# Side-chain changes in a minibinder against a DUF2288 protein

The target is a DUF2288 domain-containing protein from Pseudomonadota, or possibly one domain of it. The site spans a helical segment, its flanking loops, and a tryptophan and an arginine from later in the chain.

Target sequence: MDSSQHIEIPTYDKLLGETARVSWAEIERMFAVGRVVEVAEPLDLIDVAQAFADDDKDRVRDWMQAGQVGHLADHNAARWAADNSLELWAVVVSPWVLVQERSKR

Starting binder, 84 residues: SRREALREIIEYARELAPKVNSFERQKLRVIIRYAQNALKDPGKAKENIRKAIFFIQYSKRFAEPTFRAYLEELERMAQEALAA

The binder engages this site mainly through helices 2 and 3. All structures and outcomes here are computed predictions, not assay measurements. Each step changes the parent sequence, the best design so far, and is compared with it.

## 1. Arg33 to Tyr

Binder Arg33, in helix 2, forms a salt bridge with target Asp13. In silico, changing it to Tyr should lower affinity, and the parent sequence stands. Tyr33 finds no stable partner, and binder Ser22 loses its hydrogen bond to target Arg102. The missing charge pair is the likely cost.

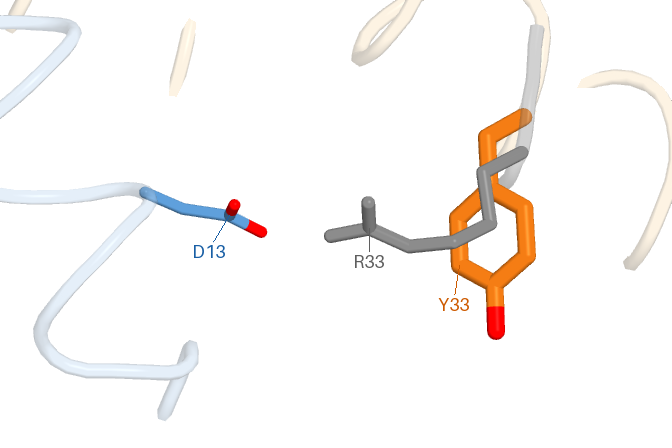
Arg33 to Tyr beside target Asp13, with the old side chain gray, the new one orange and the target blue. Each close-up shows one of several predicted models, with close polar atoms joined by dashes; the text follows the consensus of the predictions, so the two can differ.

## 2. Arg33 to Met and Phe55 to Arg

Binder Arg33 pairs with target Asp13, while Phe55, in helix 3, rests on target Ile9, Asp13 and Gly17. The changes leave a far weaker predicted binder and are discarded. No reliable pose emerges. Losing a salt bridge and putting charge into a packed position could both contribute.

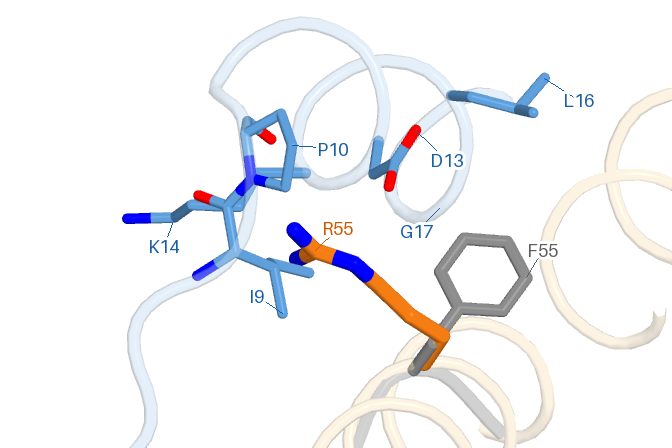
Phe55 to Arg, overlaid on the parent's pose near target Ile9, Asp13 and Gly17.

## 3. Gln26 to Lys

Binder Gln26, in helix 2, hydrogen-bonds to target Tyr12 and touches Leu16. The Lys variant shows improved predicted binding and becomes the parent sequence. Lys26 keeps target Leu16 and forms a salt bridge with Asp44, although binder Ser22 releases target Arg102. The bridge may help in this particular background without making positive charge a general requirement.

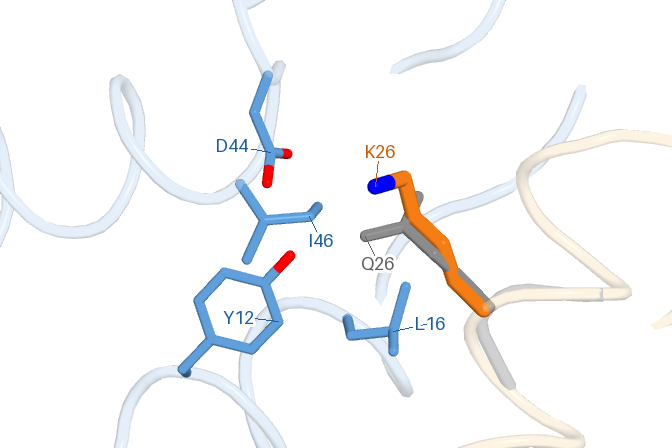
Gln26 to Lys among target Tyr12, Leu16 and Asp44.

## 4. Lys51 to Trp

Binder Lys51, in helix 3, lies against target Ile9. Trp here is expected to lower affinity and is not kept. It touches the same isoleucine, so the contacts do not explain the loss.

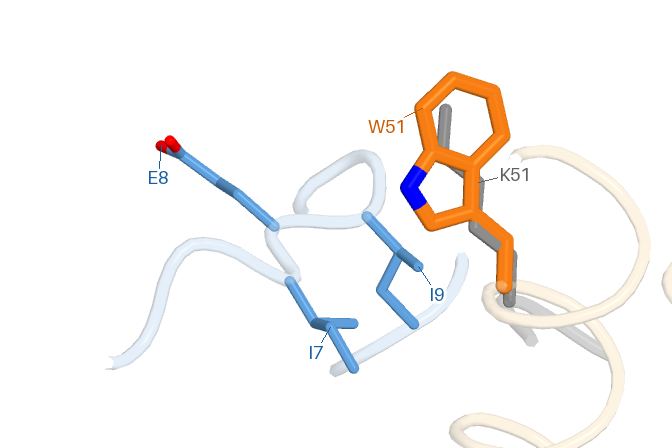
Lys51 to Trp beside target Ile7, Glu8 and Ile9.

## 5. Phe23 to Asp and Lys27 to Gly

In binder helix 2, Phe23 contacts target Thr19, Leu45, Trp89 and Arg102, while Lys27 crosses target Leu16 and Gly17 and hydrogen-bonds to the Thr19 backbone. The changes leave a much weaker modelled binder and are dropped. The pose shifts: Asp23 pairs with target Lys57 near the like-charged Asp58, and Gly27 only grazes target Arg61. Removing so much nonpolar surface probably undermines the original arrangement.

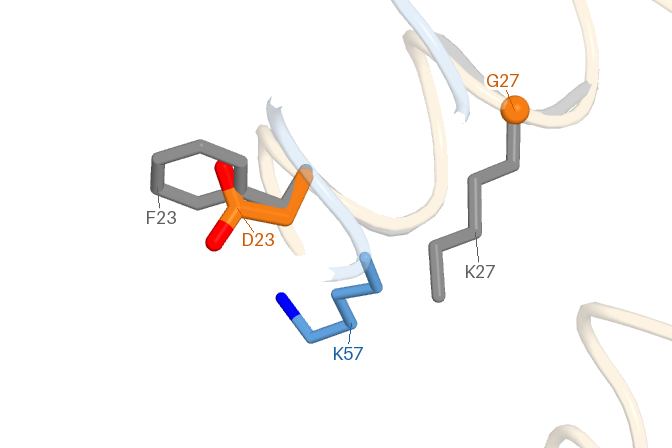
Phe23 to Asp and Lys27 to Gly, with target Lys57 and the old binder overlaid on the new pose.

## 6. Glu24 to Ala and Lys27 to Arg

Binder Glu24, in helix 2, only brushes target Trp89, whereas Lys27 engages target Leu16, Gly17 and Thr19. The variant shows reduced predicted binding and is set aside. Ala24 has no lasting contact, and Arg27 bonds to the target backbone at Leu16 and Thr19, but neither it nor binder Phe55 now covers target Gly17. Arginine's broader tip may fit poorly, though the two changes are not separated.

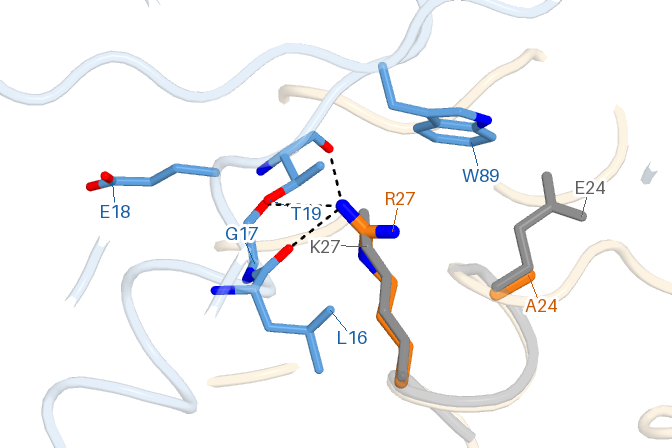
Lys27 to Arg and Glu24 to Ala near target Leu16, Gly17, Thr19 and Trp89.

## 7. Phe23 to Leu and Gln57 to Phe

Binder Phe23 sits among target Thr19, Leu45, Trp89 and Arg102; Gln57, in binder helix 3, has no consistent partner. In silico, the changes should raise affinity, and both enter the parent sequence. Leu23 meets target Thr19, Ala20 and Trp89, while Phe57 remains unengaged.

Binder Asn21 moves from target Trp89 to Arg21, which also gains a salt bridge from binder Glu64. Binder Lys26 trades target Asp44 for Trp89, and binder Tyr58 loses its hydrogen bond to target Glu18. The smaller leucine plausibly lets the binder settle differently.

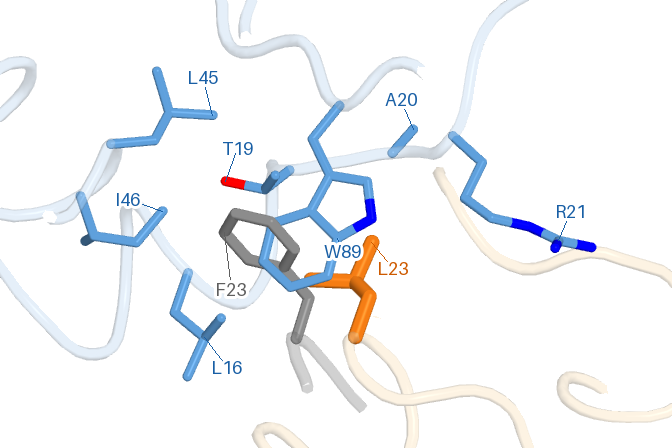
Phe23 to Leu among target Thr19, Ala20, Arg21 and Trp89.

## 8. Leu23 to Phe

Binder Leu23, against target Thr19, Ala20 and Trp89, reverts to Phe while Phe57 stays. This leaves a weaker predicted binder, so Leu23 is retained. The ring recovers its former contacts, but those to target Arg21 disappear, as does that between binder Lys26 and target Trp89. This isolates a benefit of leucine, probably arising from the neighbouring contacts it permits.

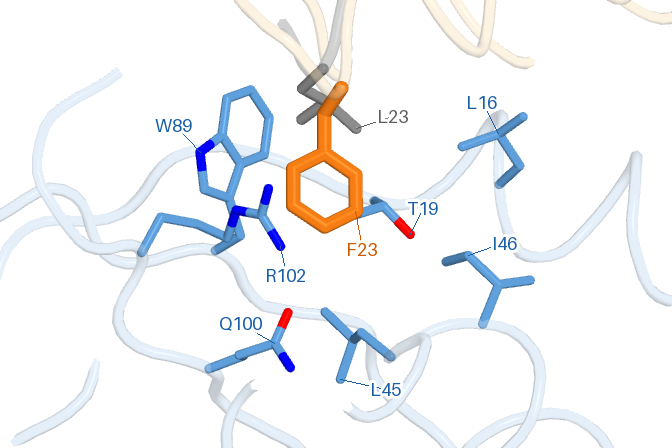
Leu23 to Phe among target Thr19, Leu45, Trp89 and Arg102.

## 9. Ser22 to Glu and Tyr58 to Ile

Binder Ser22, in helix 2, skims target Glu87 and Trp89; Tyr58, in helix 3, leans on target Lys14. The variant shows improved computed binding and becomes the parent sequence. Glu22 lies against target Trp89 and forms a salt bridge with Arg102, while Ile58 covers target Lys14, Gly17 and Glu18. Either the longer reach at 22 or the altered packing at 58 could account for the gain.

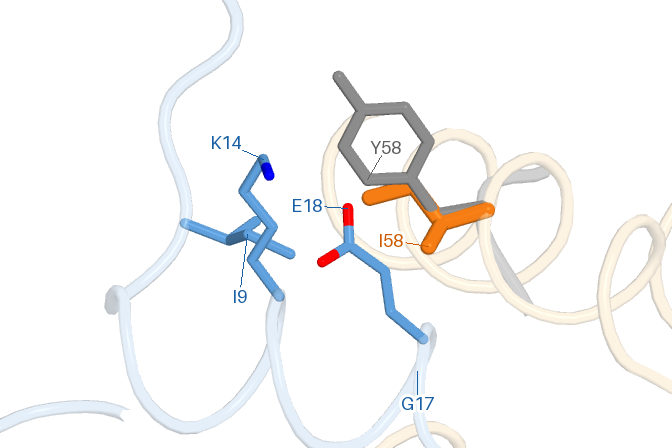
Tyr58 to Ile beside target Lys14, Gly17 and Glu18.

## 10. Lys26 to Glu and Phe54 to Ser

Binder Lys26 touches target Leu16 and Trp89; Phe54, in helix 3, covers target Ile7 and Ile9. In silico, the changes should not appreciably alter affinity, and neither is kept. Glu26 retains target Leu16, and Ser54 meets target His6 and hydrogen-bonds to the Ile7 backbone. Binder Lys51 and Phe57 also gain contacts on this loop, perhaps offsetting lost packing.

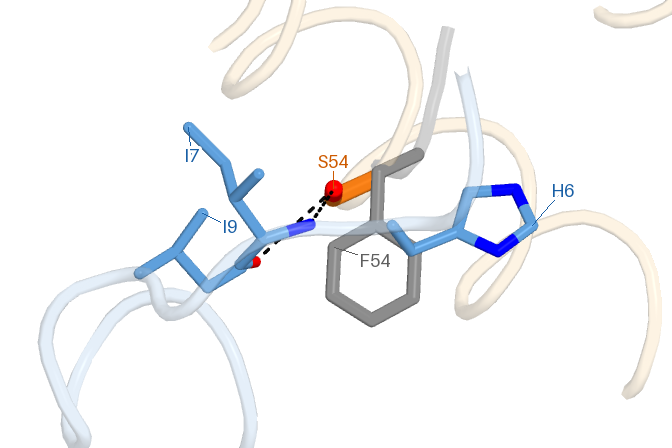
Phe54 to Ser beside target His6, Ile7 and Ile9.

## 11. Tyr34 to Phe

Binder Tyr34, in helix 2, touches target Ile9 and hydrogen-bonds to Asp13. Removing its hydroxyl leaves a roughly equal predicted binder, so the parent sequence stands. Phe34 still meets target Ile9, suggesting that the hydrogen bond adds little.

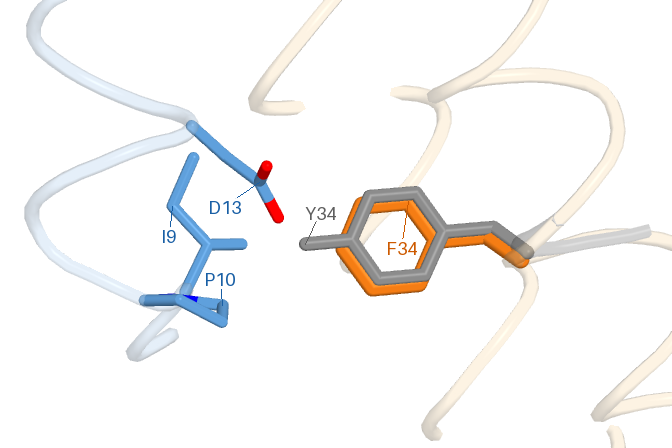
Tyr34 to Phe near target Ile9, Pro10 and Asp13.

## 12. Glu22 to Gln and Arg50 to Tyr

Binder Glu22 engages target Trp89 and Arg102; Arg50, in helix 3, touches target Ile7. The variant shows essentially unchanged predicted binding and is not adopted. Both new residues preserve the packing, and Gln22 replaces the salt bridge with a hydrogen bond. Reach may matter more than charge at 22.

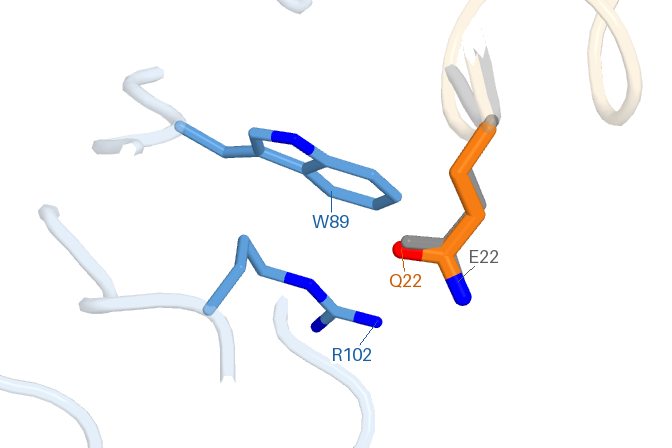
Glu22 to Gln beside target Trp89 and Arg102.

## 13. Ile58 to Asp

Binder Ile58 rests on target Lys14, Gly17 and Glu18. Asp is expected to leave affinity about the same, and Ile58 stays. Asp58 pairs with target Lys14 but lies close to Glu18, so attraction and repulsion may cancel. Binder Arg61 also gains a salt bridge to that glutamate.

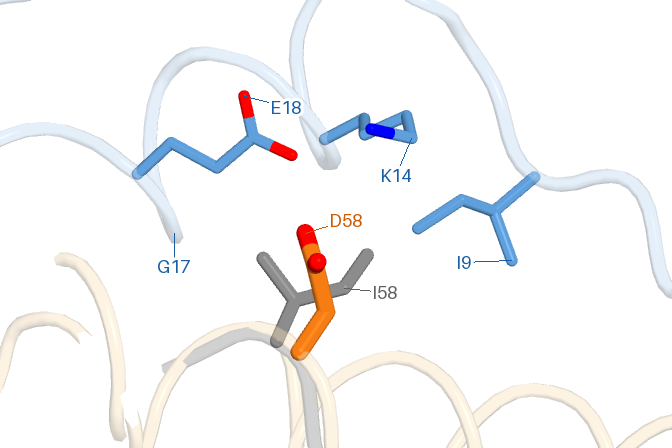
Ile58 to Asp near target Lys14, Gly17 and Glu18.

## 14. Lys26 to Glu and Phe54 to Arg

Binder Lys26 contacts target Leu16 and Trp89, and binder Phe54 contacts target Ile7 and Ile9. The changes leave a comparable modelled binder and are not carried forward. Glu26 again keeps only target Leu16. Arg54 reaches both isoleucines, its aliphatic stem presumably substituting for the ring.

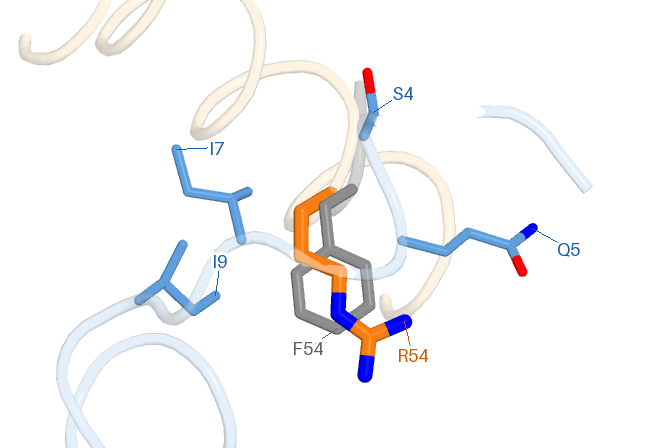
Phe54 to Arg near target Ser4, Gln5, Ile7 and Ile9.

## 15. Asn21 to Asp and Lys27 to Met

Binder Asn21, in a loop, touches target Arg21; binder Lys27 lies over target Leu16 and Gly17, hydrogen-bonding to the backbone of Gly17 and Thr19. The variant shows reduced predicted binding and is discarded. Asp21 pairs with target Arg21 but approaches the like-charged Glu87. Met27 keeps the packing without the hydrogen bonds. Either the repulsion or the missing donor could be responsible.

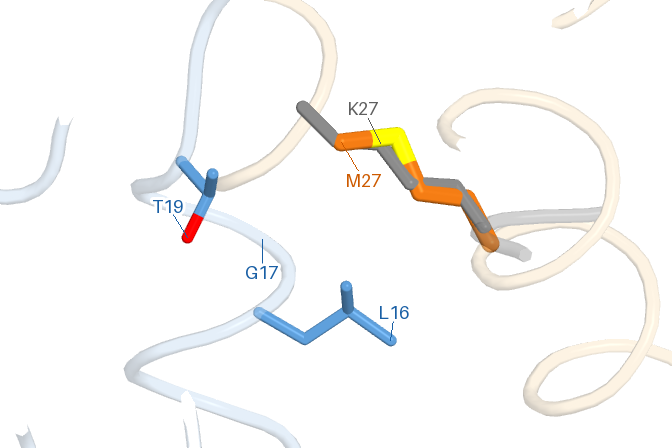
Lys27 to Met beside target Leu16, Gly17 and Thr19.

## 16. Tyr34 to Ser and Phe54 to Met

Binder Tyr34 contacts target Ile9 and Asp13, and binder Phe54 covers target Ile7 and Ile9. In silico, the changes should scarcely alter affinity, and the parent sequence remains. Ser34 disengages, Met54 holds both isoleucines, and binder Phe55 gains target Leu16. Neither replaced ring appears essential.

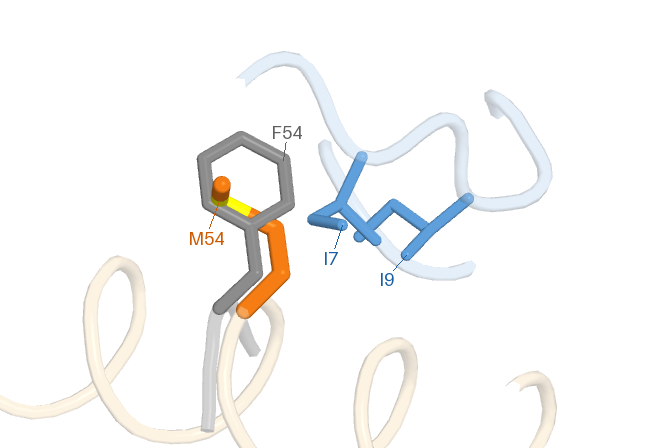
Phe54 to Met beside target Ile7 and Ile9.

## 17. Arg33 to Pro and Phe62 to Ile

Binder Arg33 pairs with target Asp13; Phe62, in helix 3, lies against target Glu18. The changes leave a far weaker predicted binder and are dropped. The variant cannot be placed with confidence. Proline removes the charge and probably distorts helix 2, although Ile62 may share responsibility.

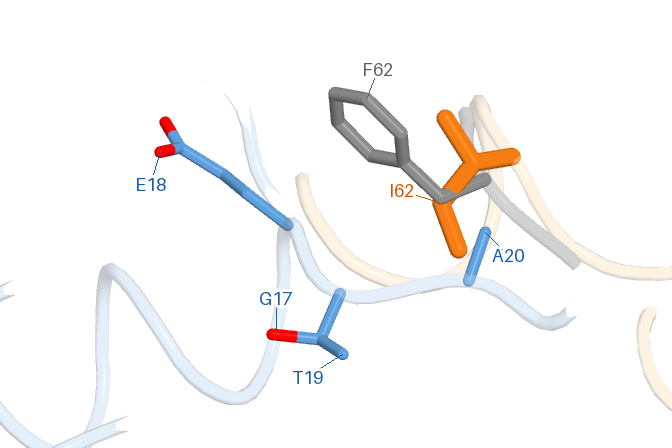
Phe62 to Ile, overlaid on the parent's pose near target Gly17, Glu18 and Thr19.

## 18. Lys26 to Tyr

Binder Lys26 lies against target Leu16 and Trp89. The Tyr variant shows about the same computed binding and is not kept. Tyr26 touches the same residues, suggesting that packing matters more than charge here in this parent sequence.

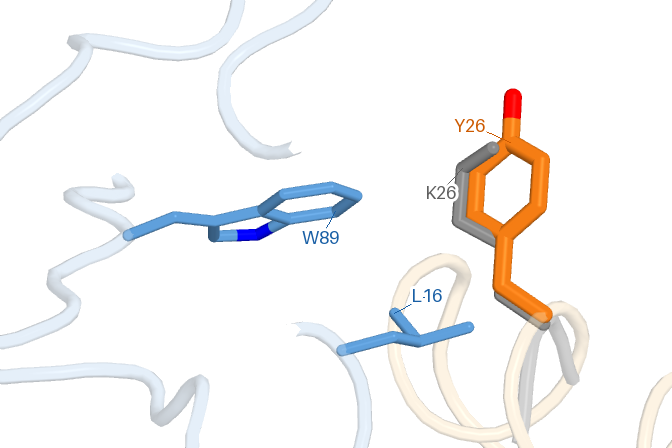
Lys26 to Tyr beside target Leu16 and Trp89.

## The final design and the target's preferences

The best design comes from step 9 and carries Ser22 to Glu, Phe23 to Leu, Gln26 to Lys, Gln57 to Phe and Tyr58 to Ile. It is predicted to bind far better than the start, with a confidently modelled interface.

Final sequence: SRREALREIIEYARELAPKVNELERKKLRVIIRYAQNALKDPGKAKENIRKAIFFIFISKRFAEPTFRAYLEELERMAQEALAA

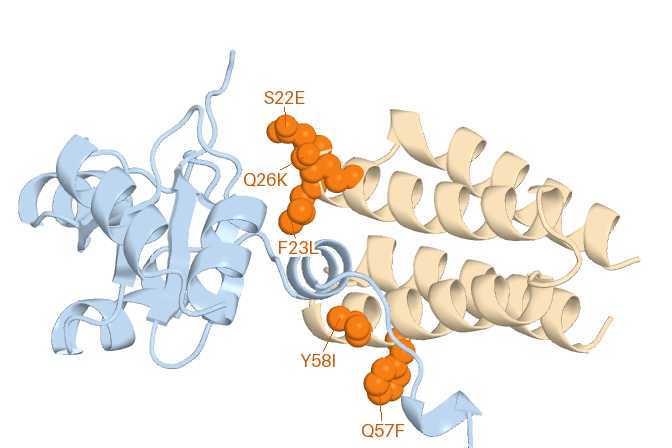
The final complex, with the target pale blue, the binder pale orange and side chains that differ from the start as orange spheres.

On binder helix 2, the predictions favor leucine over phenylalanine at 23, against target Thr19, Ala20 and Trp89, and arginine at 33, opposite target Asp13. Paired changes, which are less conclusive, support lysine at 27 for bonding to the target backbone, Glu or Gln at 22 reaching target Arg102, and phenylalanine at 55 over target Ile9 and Gly17. Binder Asn21 and Glu64 accompany the favored arrangement by engaging target Arg21, while binder positions 26, 34, 54 and 58 accept varied side chains.

The predictions disfavor tyrosine at binder position 33 and tryptophan at 51. The largest predicted losses come from paired changes that strip the packing from 23 and 27, or that remove Arg33 while adding charge at 55 or proline within helix 2. The favored binder keeps that helix intact, with compact nonpolar packing beside target Trp89 and basic side chains facing target Asp13 and the backbone around Gly17.